# Nanobody design against a 14-3-3 domain-containing protein

Target, a 14-3-3 domain-containing protein from Pentapetalae: MIAEFKVGNEHKDAAEDTMIAYKAAQDIALTELAPTHPIRLGLALNFSVFYYEILNASEKACSMAKQAFEEAIAELDTLGEESYKDSTLIMQLLRDNLILWTSDMQVLHFFK

Starting nanobody, numbered sequentially along the chain: QVQLVESGGGLVQPGGSLRLSCAASGFTFSEYWMSWVRQAPGEGFEWVSSILTSGTVYDGDSAKGRFTTSRDDAKNTLYLQMSNLQPEDTGVYYCATIGGPMAPYAGVSWGQGTQVTVSS

Structure prediction before any mutation:
Amino acid sequence: MIAEFKVGNEHKDAAEDTMIAYKAAQDIALTELAPTHPIRLGLALNFSVFYYEILNASEKACSMAKQAFEEAIAELDTLGEESYKDSTLIMQLLRDNLILWTSDMQVLHFFK
Amino acid sequence: QVQLVESGGGLVQPGGSLRLSCAASGFTFSEYWMSWVRQAPGEGFEWVSSILTSGTVYDGDSAKGRFTTSRDDAKNTLYLQMSNLQPEDTGVYYCATIGGPMAPYAGVSWGQGTQVTVSS
């Protein structure tokens, strides 16, 4: 999965354009889609990975993923029958990333 | 590589109709969620609609009652049928995707947009 994500110098060359595209999508999702909407969740997943993997901004990545997950948990009663599988899949992926990333951050803080 | 190309925009009088298309390539279209987004001159982006892989459509406030979003997975094409267009519908219309349940890490992709101008 992660091995197929585009990585390397090409990411750095295009990072500003990618940030603009993600920011535009994020602004729309946060104002117009419910926290449980699979597209809003998918955006949070992908944008947080961009922060973590490309921008090396692990605290921001965790904050973004955590906020998206917690907001979705708080509004689980808004899950539609037709989107339930998609939304819960993305929520699980957000949680998995948070566990992994938080463990890495705790190790780093420990050695400080 | 995800590619999204919008077409069908143009100049139309108030009350008129347009059908926008978004031709998709470089991915398995039937497995991706798709969205229409627009931007009026000097304004921020506004969500128009989304369509899930199941065909379920979620409409933004601007689309309810006037716009119909559909997809033809055999043609790898997303559609927006717009009716009763008004000057406030003027803007650039984009199709966009963030992936789907079978490709949850696809990343965000935007098309180049197609201009819709509603003028009397």

All structures and binding effects described here are computed predictions, and none has been tested by experiment.

## The CDR3 loop and W33

Trial 1 applies T56K/P104I/Y105L to the starting design, the first parent, and is predicted to destabilize the complex greatly. In the parent, CDR2 residue T56 rests against target E82. In CDR3, P104 meets target L93 and hydrogen-bonds to target N46 through its backbone, while Y105 covers the target's hydrophobic L45, V49 and L93. The variant has no reliable placement, so the loss cannot be traced to one change.

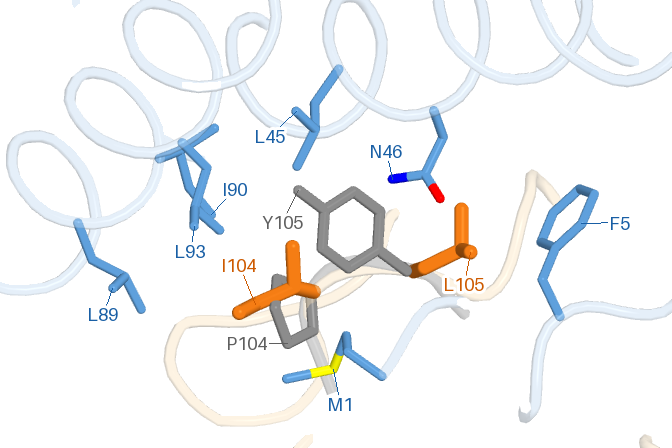
Y105L and P104I laid onto the parent's pose near target L45, N46 and L93, with old side chains gray, new ones orange and target residues blue. Each close-up shows one of several predicted models, with close polar atoms joined by dashes; a bond that most other predictions lack is treated as absent in the text.

Trial 2, W33R/I98T/Y105V, ranks lower than the parent. The parent's W33, in CDR1, lies against target P38, I39, D86 and I90 and hydrogen-bonds to D86, while its I98, in CDR3, meets target I39, L43 and N46. The variant binds in a different pose: R33 and T98 both sit by target L45 and N46, and V105 only grazes N46. Removing large hydrophobic side chains plausibly lets the binder slip.

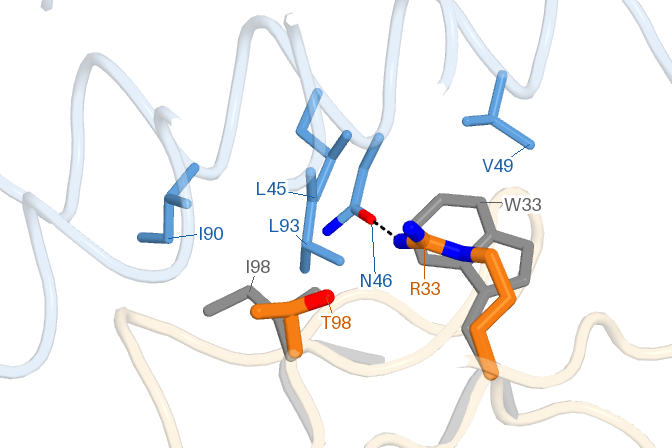
W33R and I98T near target L45, N46 and V49, with the parent laid onto the new pose.

In trial 3, S35N/Y105F/G107D ranks far lower. Binder position 35, in CDR1, only brushes target I39 either way. F105 keeps target V49 but trades L45 and L93 for E53, and D107 gives up the backbone hydrogen bond from G107 to target N46. As the pose shifts, binder W33 also loses target D86, and a few new contacts around target I39 and G42 apparently do not compensate.

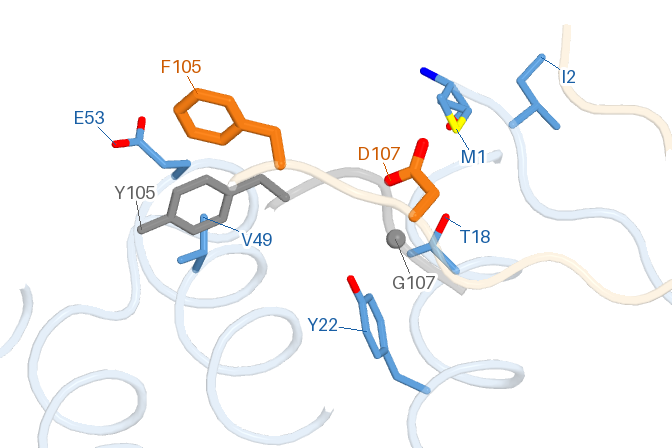
Y105F and G107D near target Y22, V49 and E53, with the parent laid onto the new pose.

Trial 4 introduces Y58N/P104I/Y105H, and strong destabilization is predicted. The parent's Y58, in CDR2, makes only glancing contact with target H37, E82 and S83. No dependable pose emerges for the variant. Losing proline may loosen CDR3, and histidine offers less hydrophobic surface than tyrosine, but these effects are not separated.

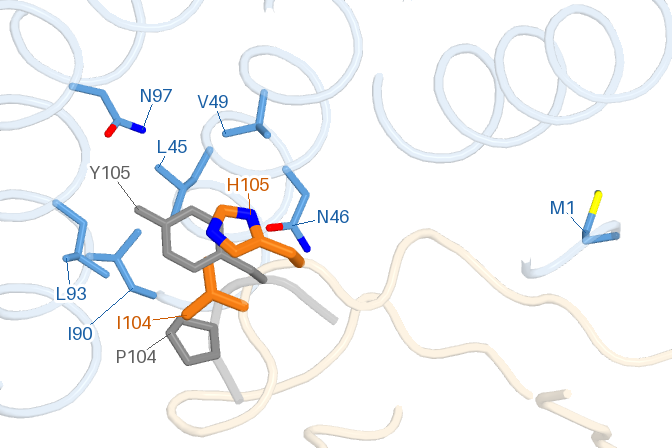
Y105H and P104I near target L45, N46, V49 and L93.

With T56N/Y58K/I98R, trial 5 ranks well below the parent. The model cannot place this binder with confidence. In the parent's pose, R98 would bring a long, charged side chain up to target I39 and L43, a likely mismatch, although the two CDR2 changes may also contribute.

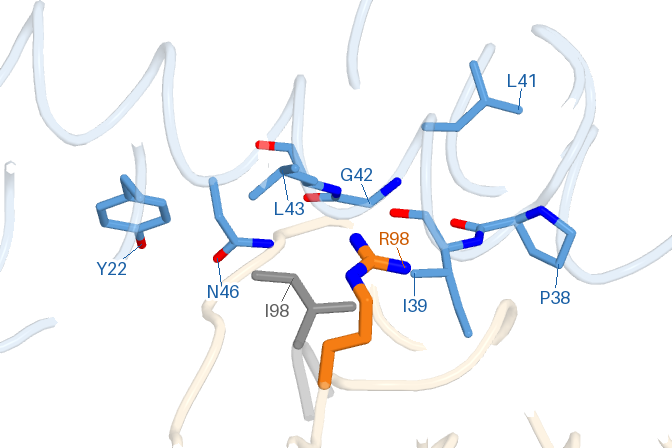
I98R laid onto the parent's pose near target I39, L43 and N46.

Trial 6 combines W33F/I98R/Y105L and is predicted to destabilize the complex severely. Its binding position is uncertain. F33 remains aromatic but lacks the ring NH that tryptophan can offer target D86, R98 adds charge at a largely nonpolar spot, and L105 is shorter than tyrosine. Any of these could be responsible.

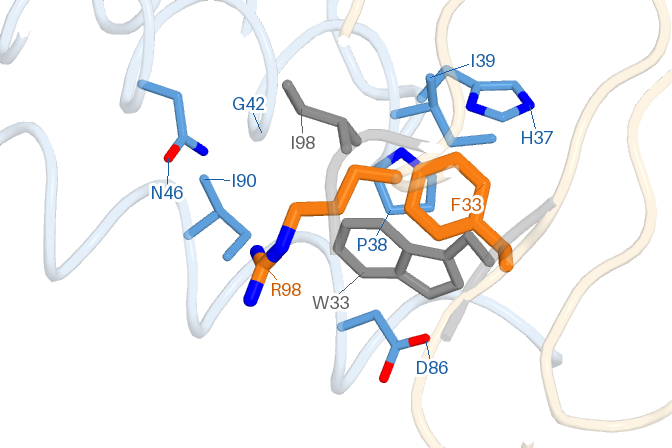
I98R and W33F laid onto the parent's pose near target P38, I39, N46 and D86.

Trial 7 makes the single change W33K, which ranks far lower. No convincing pose remains. Lysine could in principle pair with target D86, but its thin, flexible chain cannot cover target P38, I39 and I90 as an indole ring does. This isolated change suggests that the site needs a broad ring more than a complementary charge.

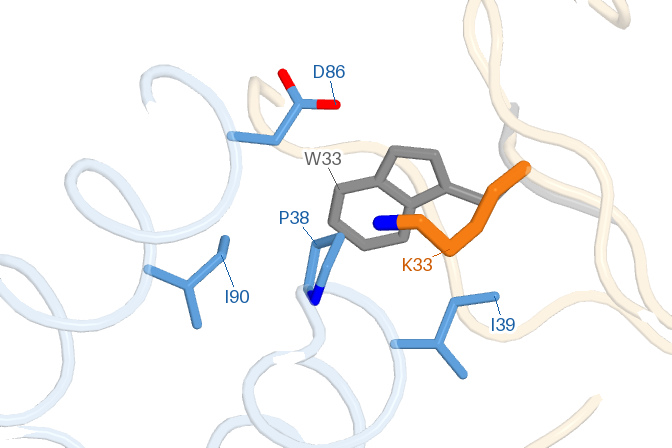
W33K laid onto the parent's pose among target P38, I39, D86 and I90.

## CDR2 and the neighboring CDR3 contacts

For trial 8, S50K/T56R/Y105F, the prediction is a large destabilization. The binder adopts another pose. CDR2 position 50, previously just within reach of target I39, now hydrogen-bonds to target N97, and R56 leaves target E82 for L100. F105 moves to target P38, I39, G42, L43 and I90, much of the surface that binder W33 and I98 cover in the parent. The added positive charges do not hold CDR2 beside the acidic E82.

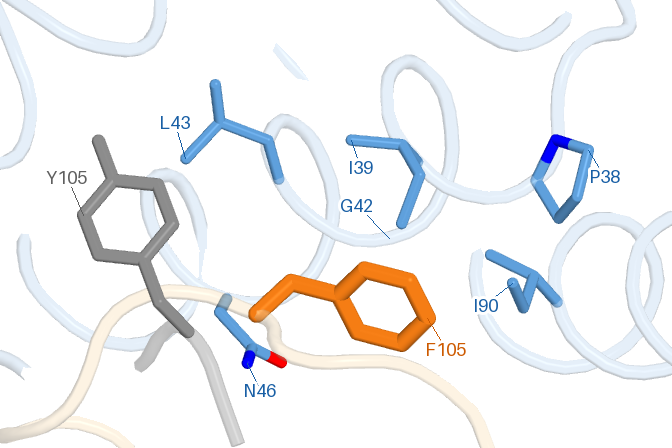
Y105F near target P38, I39, L43 and I90, with the parent laid onto the new pose.

Trial 9, L52N/S54Y/G107N, ranks lower. In CDR2, N52 exchanges leucine's contacts with target P38 and S83 for a hydrogen bond to target D86, while position 54 has no steady partner before or after. N107 touches target T18 instead of bonding to N46. In the shifted pose, binder Y58 also bonds to D86, but W33 no longer does, and framework V37 and W47 lose target I28 and E32, respectively. The new polar contacts seem a poor exchange.

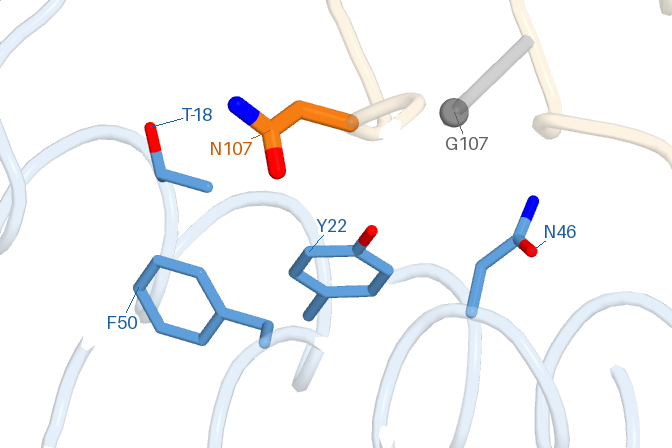
G107N near target T18, Y22 and N46.

Trial 10 brings in T56S/I98V/V108F and is predicted to stabilize the complex. S56 stays against target E82 and adds a hydrogen bond. The smaller V98 keeps target L43 and N46 and exchanges I39 for G42. In CDR3, F108 retains valine's contacts with target A21 and Y22, extends to A25 and L43, and bonds to Y22 through its backbone.

Binder Y105 also gains a hydrogen bond to target N97, while framework W110 loses target A24, A25 and I28. The phenyl ring may fill this hydrophobic patch better, though no change is tested alone. All three carry forward into the new parent.

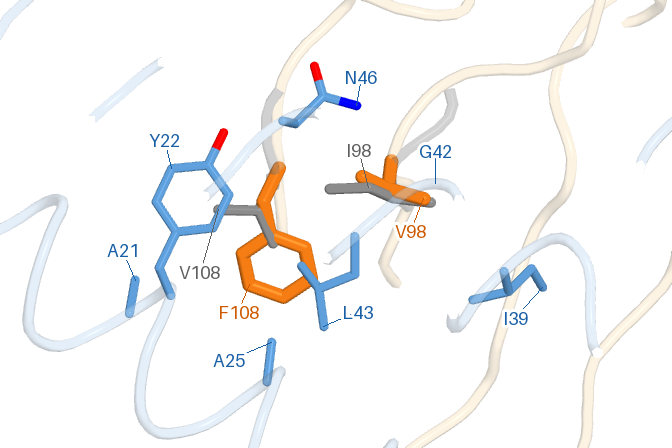
I98V and V108F near target A21, Y22, A25, L43 and N46.

Trial 11 changes only Y58Q and ranks higher. In this parent, Y58 leans against target H37. Glutamine forms a hydrogen bond with that histidine instead, and the pose shifts. A flexible amide probably suits this polar spot better than a bulky ring. Q58 is kept, and this design becomes the parent.

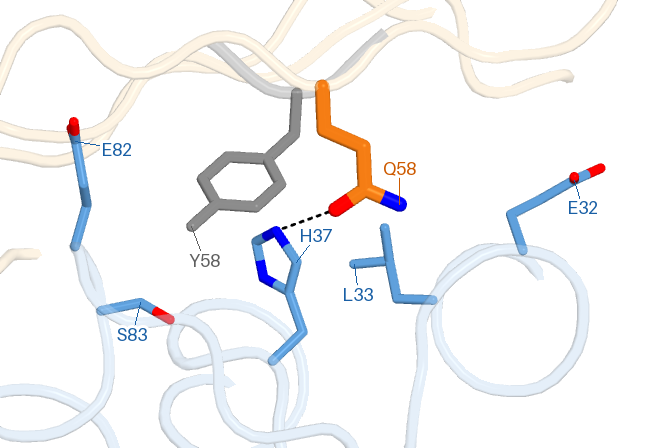
Y58Q near target H37, E82 and S83.

## The aromatic contacts of CDR1 and CDR3

In trial 12, Y105L alone is predicted to destabilize the complex sharply. Leucine still touches target L45 and V49, but it loses both the contact with L93 and the hydrogen bond to N97. Hydrophobicity alone therefore seems insufficient: tyrosine has the reach to span this patch and a hydroxyl for its polar edge.

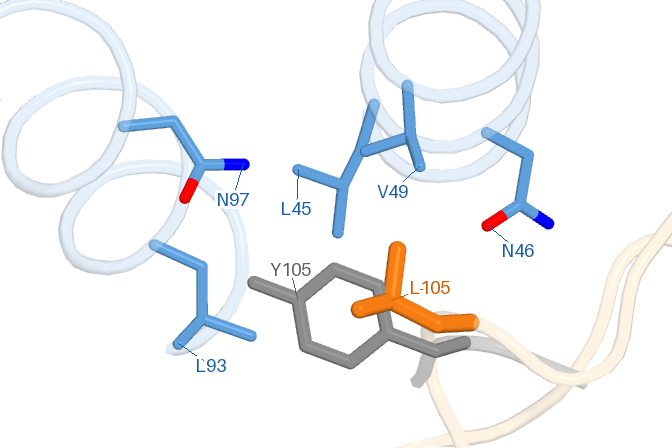
Y105L near target L45, V49, L93 and N97.

Trial 13, W33Y/Y105R/F108V, ranks much lower. Y33 preserves tryptophan's contacts, including the hydrogen bond to target D86. R105 abandons target L45, V49, L93 and N97 for a salt bridge with E53, and V108 loses target L43 and the backbone bond to Y22. The pose shifts, costing framework F45 and W47 their contacts with target A24 and I28, respectively. The contacts point toward CDR3 as the problem, but leave the effect of Y33 unresolved.

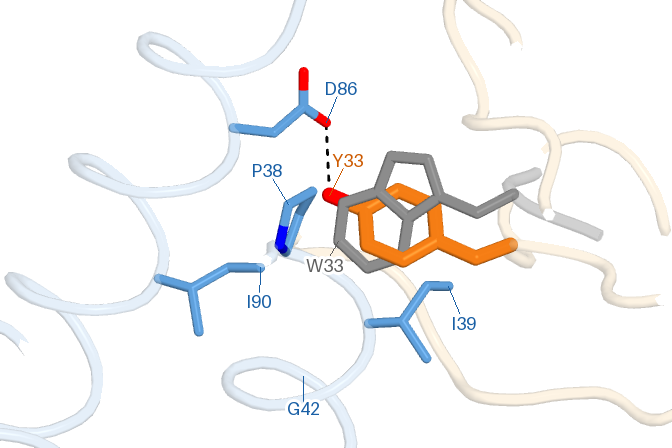
W33Y near target P38, I39, D86 and I90.

## Small residues and prolines in the loops

Trial 14 applies S35T/L52S/G107H, with a large predicted loss of stability for the complex. The variant cannot be positioned reliably. S52 removes the hydrophobic side chain that meets target P38 and S83, and T35 adds bulk near target I39. Histidine at 107 may disturb the backbone bond to target N46, which is also lost with aspartate and asparagine there.

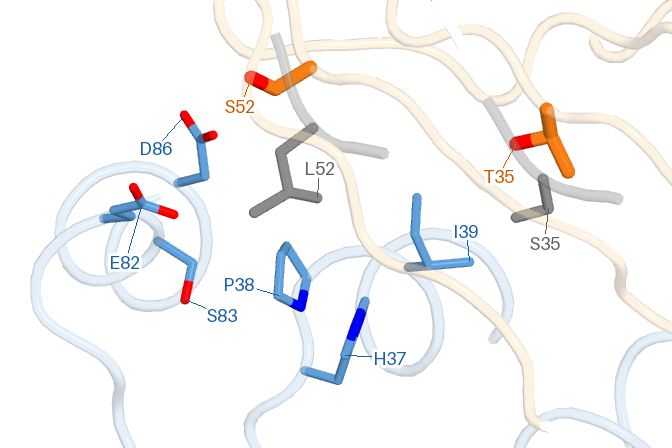
L52S and S35T near target P38, I39 and S83.

S35F/P101V/Y105F, in trial 15, ranks far below the parent. There is no trustworthy pose from which to read new contacts. F35 puts a large ring in place of a small serine, V101 replaces the CDR3 proline lying against target D86, and F105 lacks the hydroxyl available to target N97. Their individual costs are unknown.

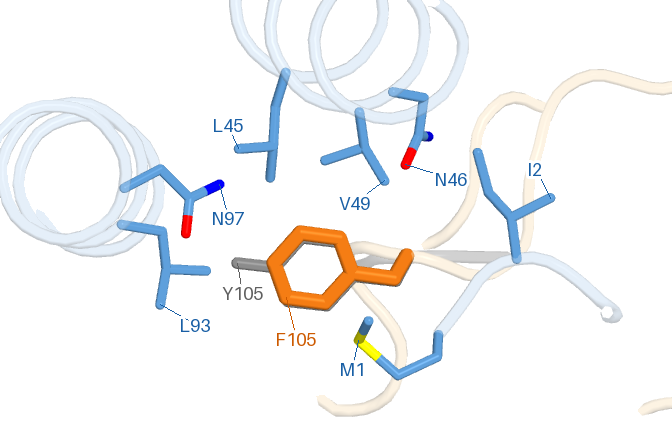
Y105F near target L45, V49, L93 and N97.

Trial 16, S54T/P101I/P104K, is predicted to destabilize the complex heavily. In the current parent, S54 hydrogen-bonds to target E82, while P101 and P104 meet target D86 and L93. The variant's placement is unresolved. Threonine keeps a hydroxyl, so the loss of both prolines, which may hold CDR3 in shape, is the likelier cause.

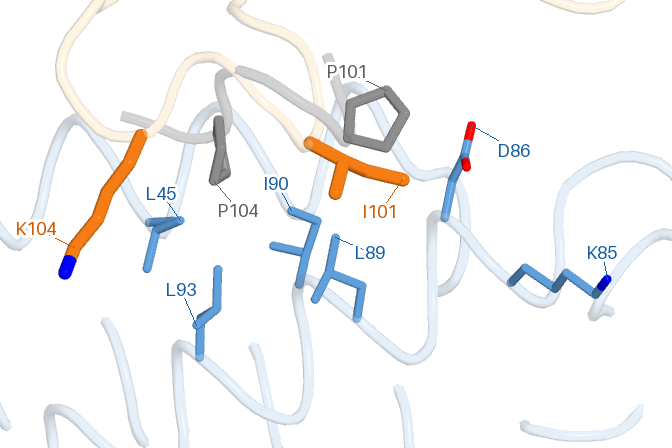
P101I and P104K laid onto the parent's pose near target D86, L89 and L93.

## The final interface

The best design is the one from trial 11, carrying T56S/Y58Q/I98V/V108F. It ranks higher than the starting nanobody, and its interface is predicted with confidence.

Final nanobody: QVQLVESGGGLVQPGGSLRLSCAASGFTFSEYWMSWVRQAPGEGFEWVSSILTSGSVQDGDSAKGRFTTSRDDAKNTLYLQMSNLQPEDTGVYYCATVGGPMAPYAGFSWGQGTQVTVSS

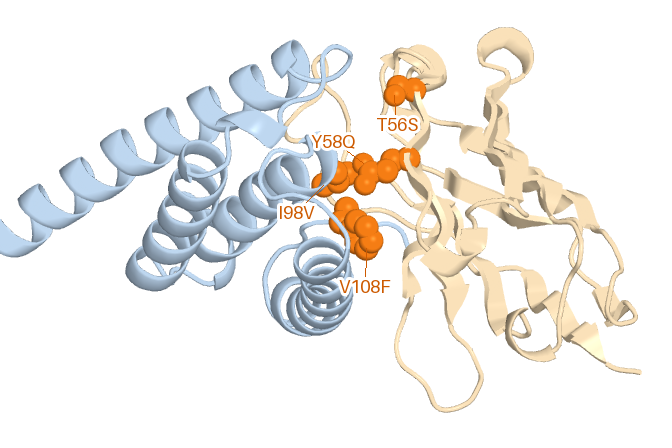
The whole final complex, with the target pale blue, the binder pale orange and side chains that differ from the start as orange spheres.

## What the target favors

The predictions favor large aromatic side chains on the target's hydrophobic helical surfaces, with hydrogen bonds at their edges. Binder W33 covers target P38, I39 and I90 and bonds to D86. Binder Y105 spans target L45, V49 and L93 and bonds to N97. Single changes support the importance of both.

Binder F108, on target A21, Y22, A25 and L43, and the compact V98 beside target L43 are favored as part of a combination with S56. Framework V37, F45 and W47 supply hydrophobic cover around target I28, though they are never varied.

In CDR2, the models favor modest polar side chains facing the target's loops: Q58 for target H37, and S54 and S56 beside target E82. Binder L52 adds a nonpolar contact with target P38.

The predictions argue against lysine at binder position 33 and leucine at 105. With less certainty, since these changes only occur in combinations, they also disfavor arginine at 98 or 105, positive charges in CDR2, larger residues at 35, and replacing P101, P104 or G107, the last two of which make backbone bonds to target N46.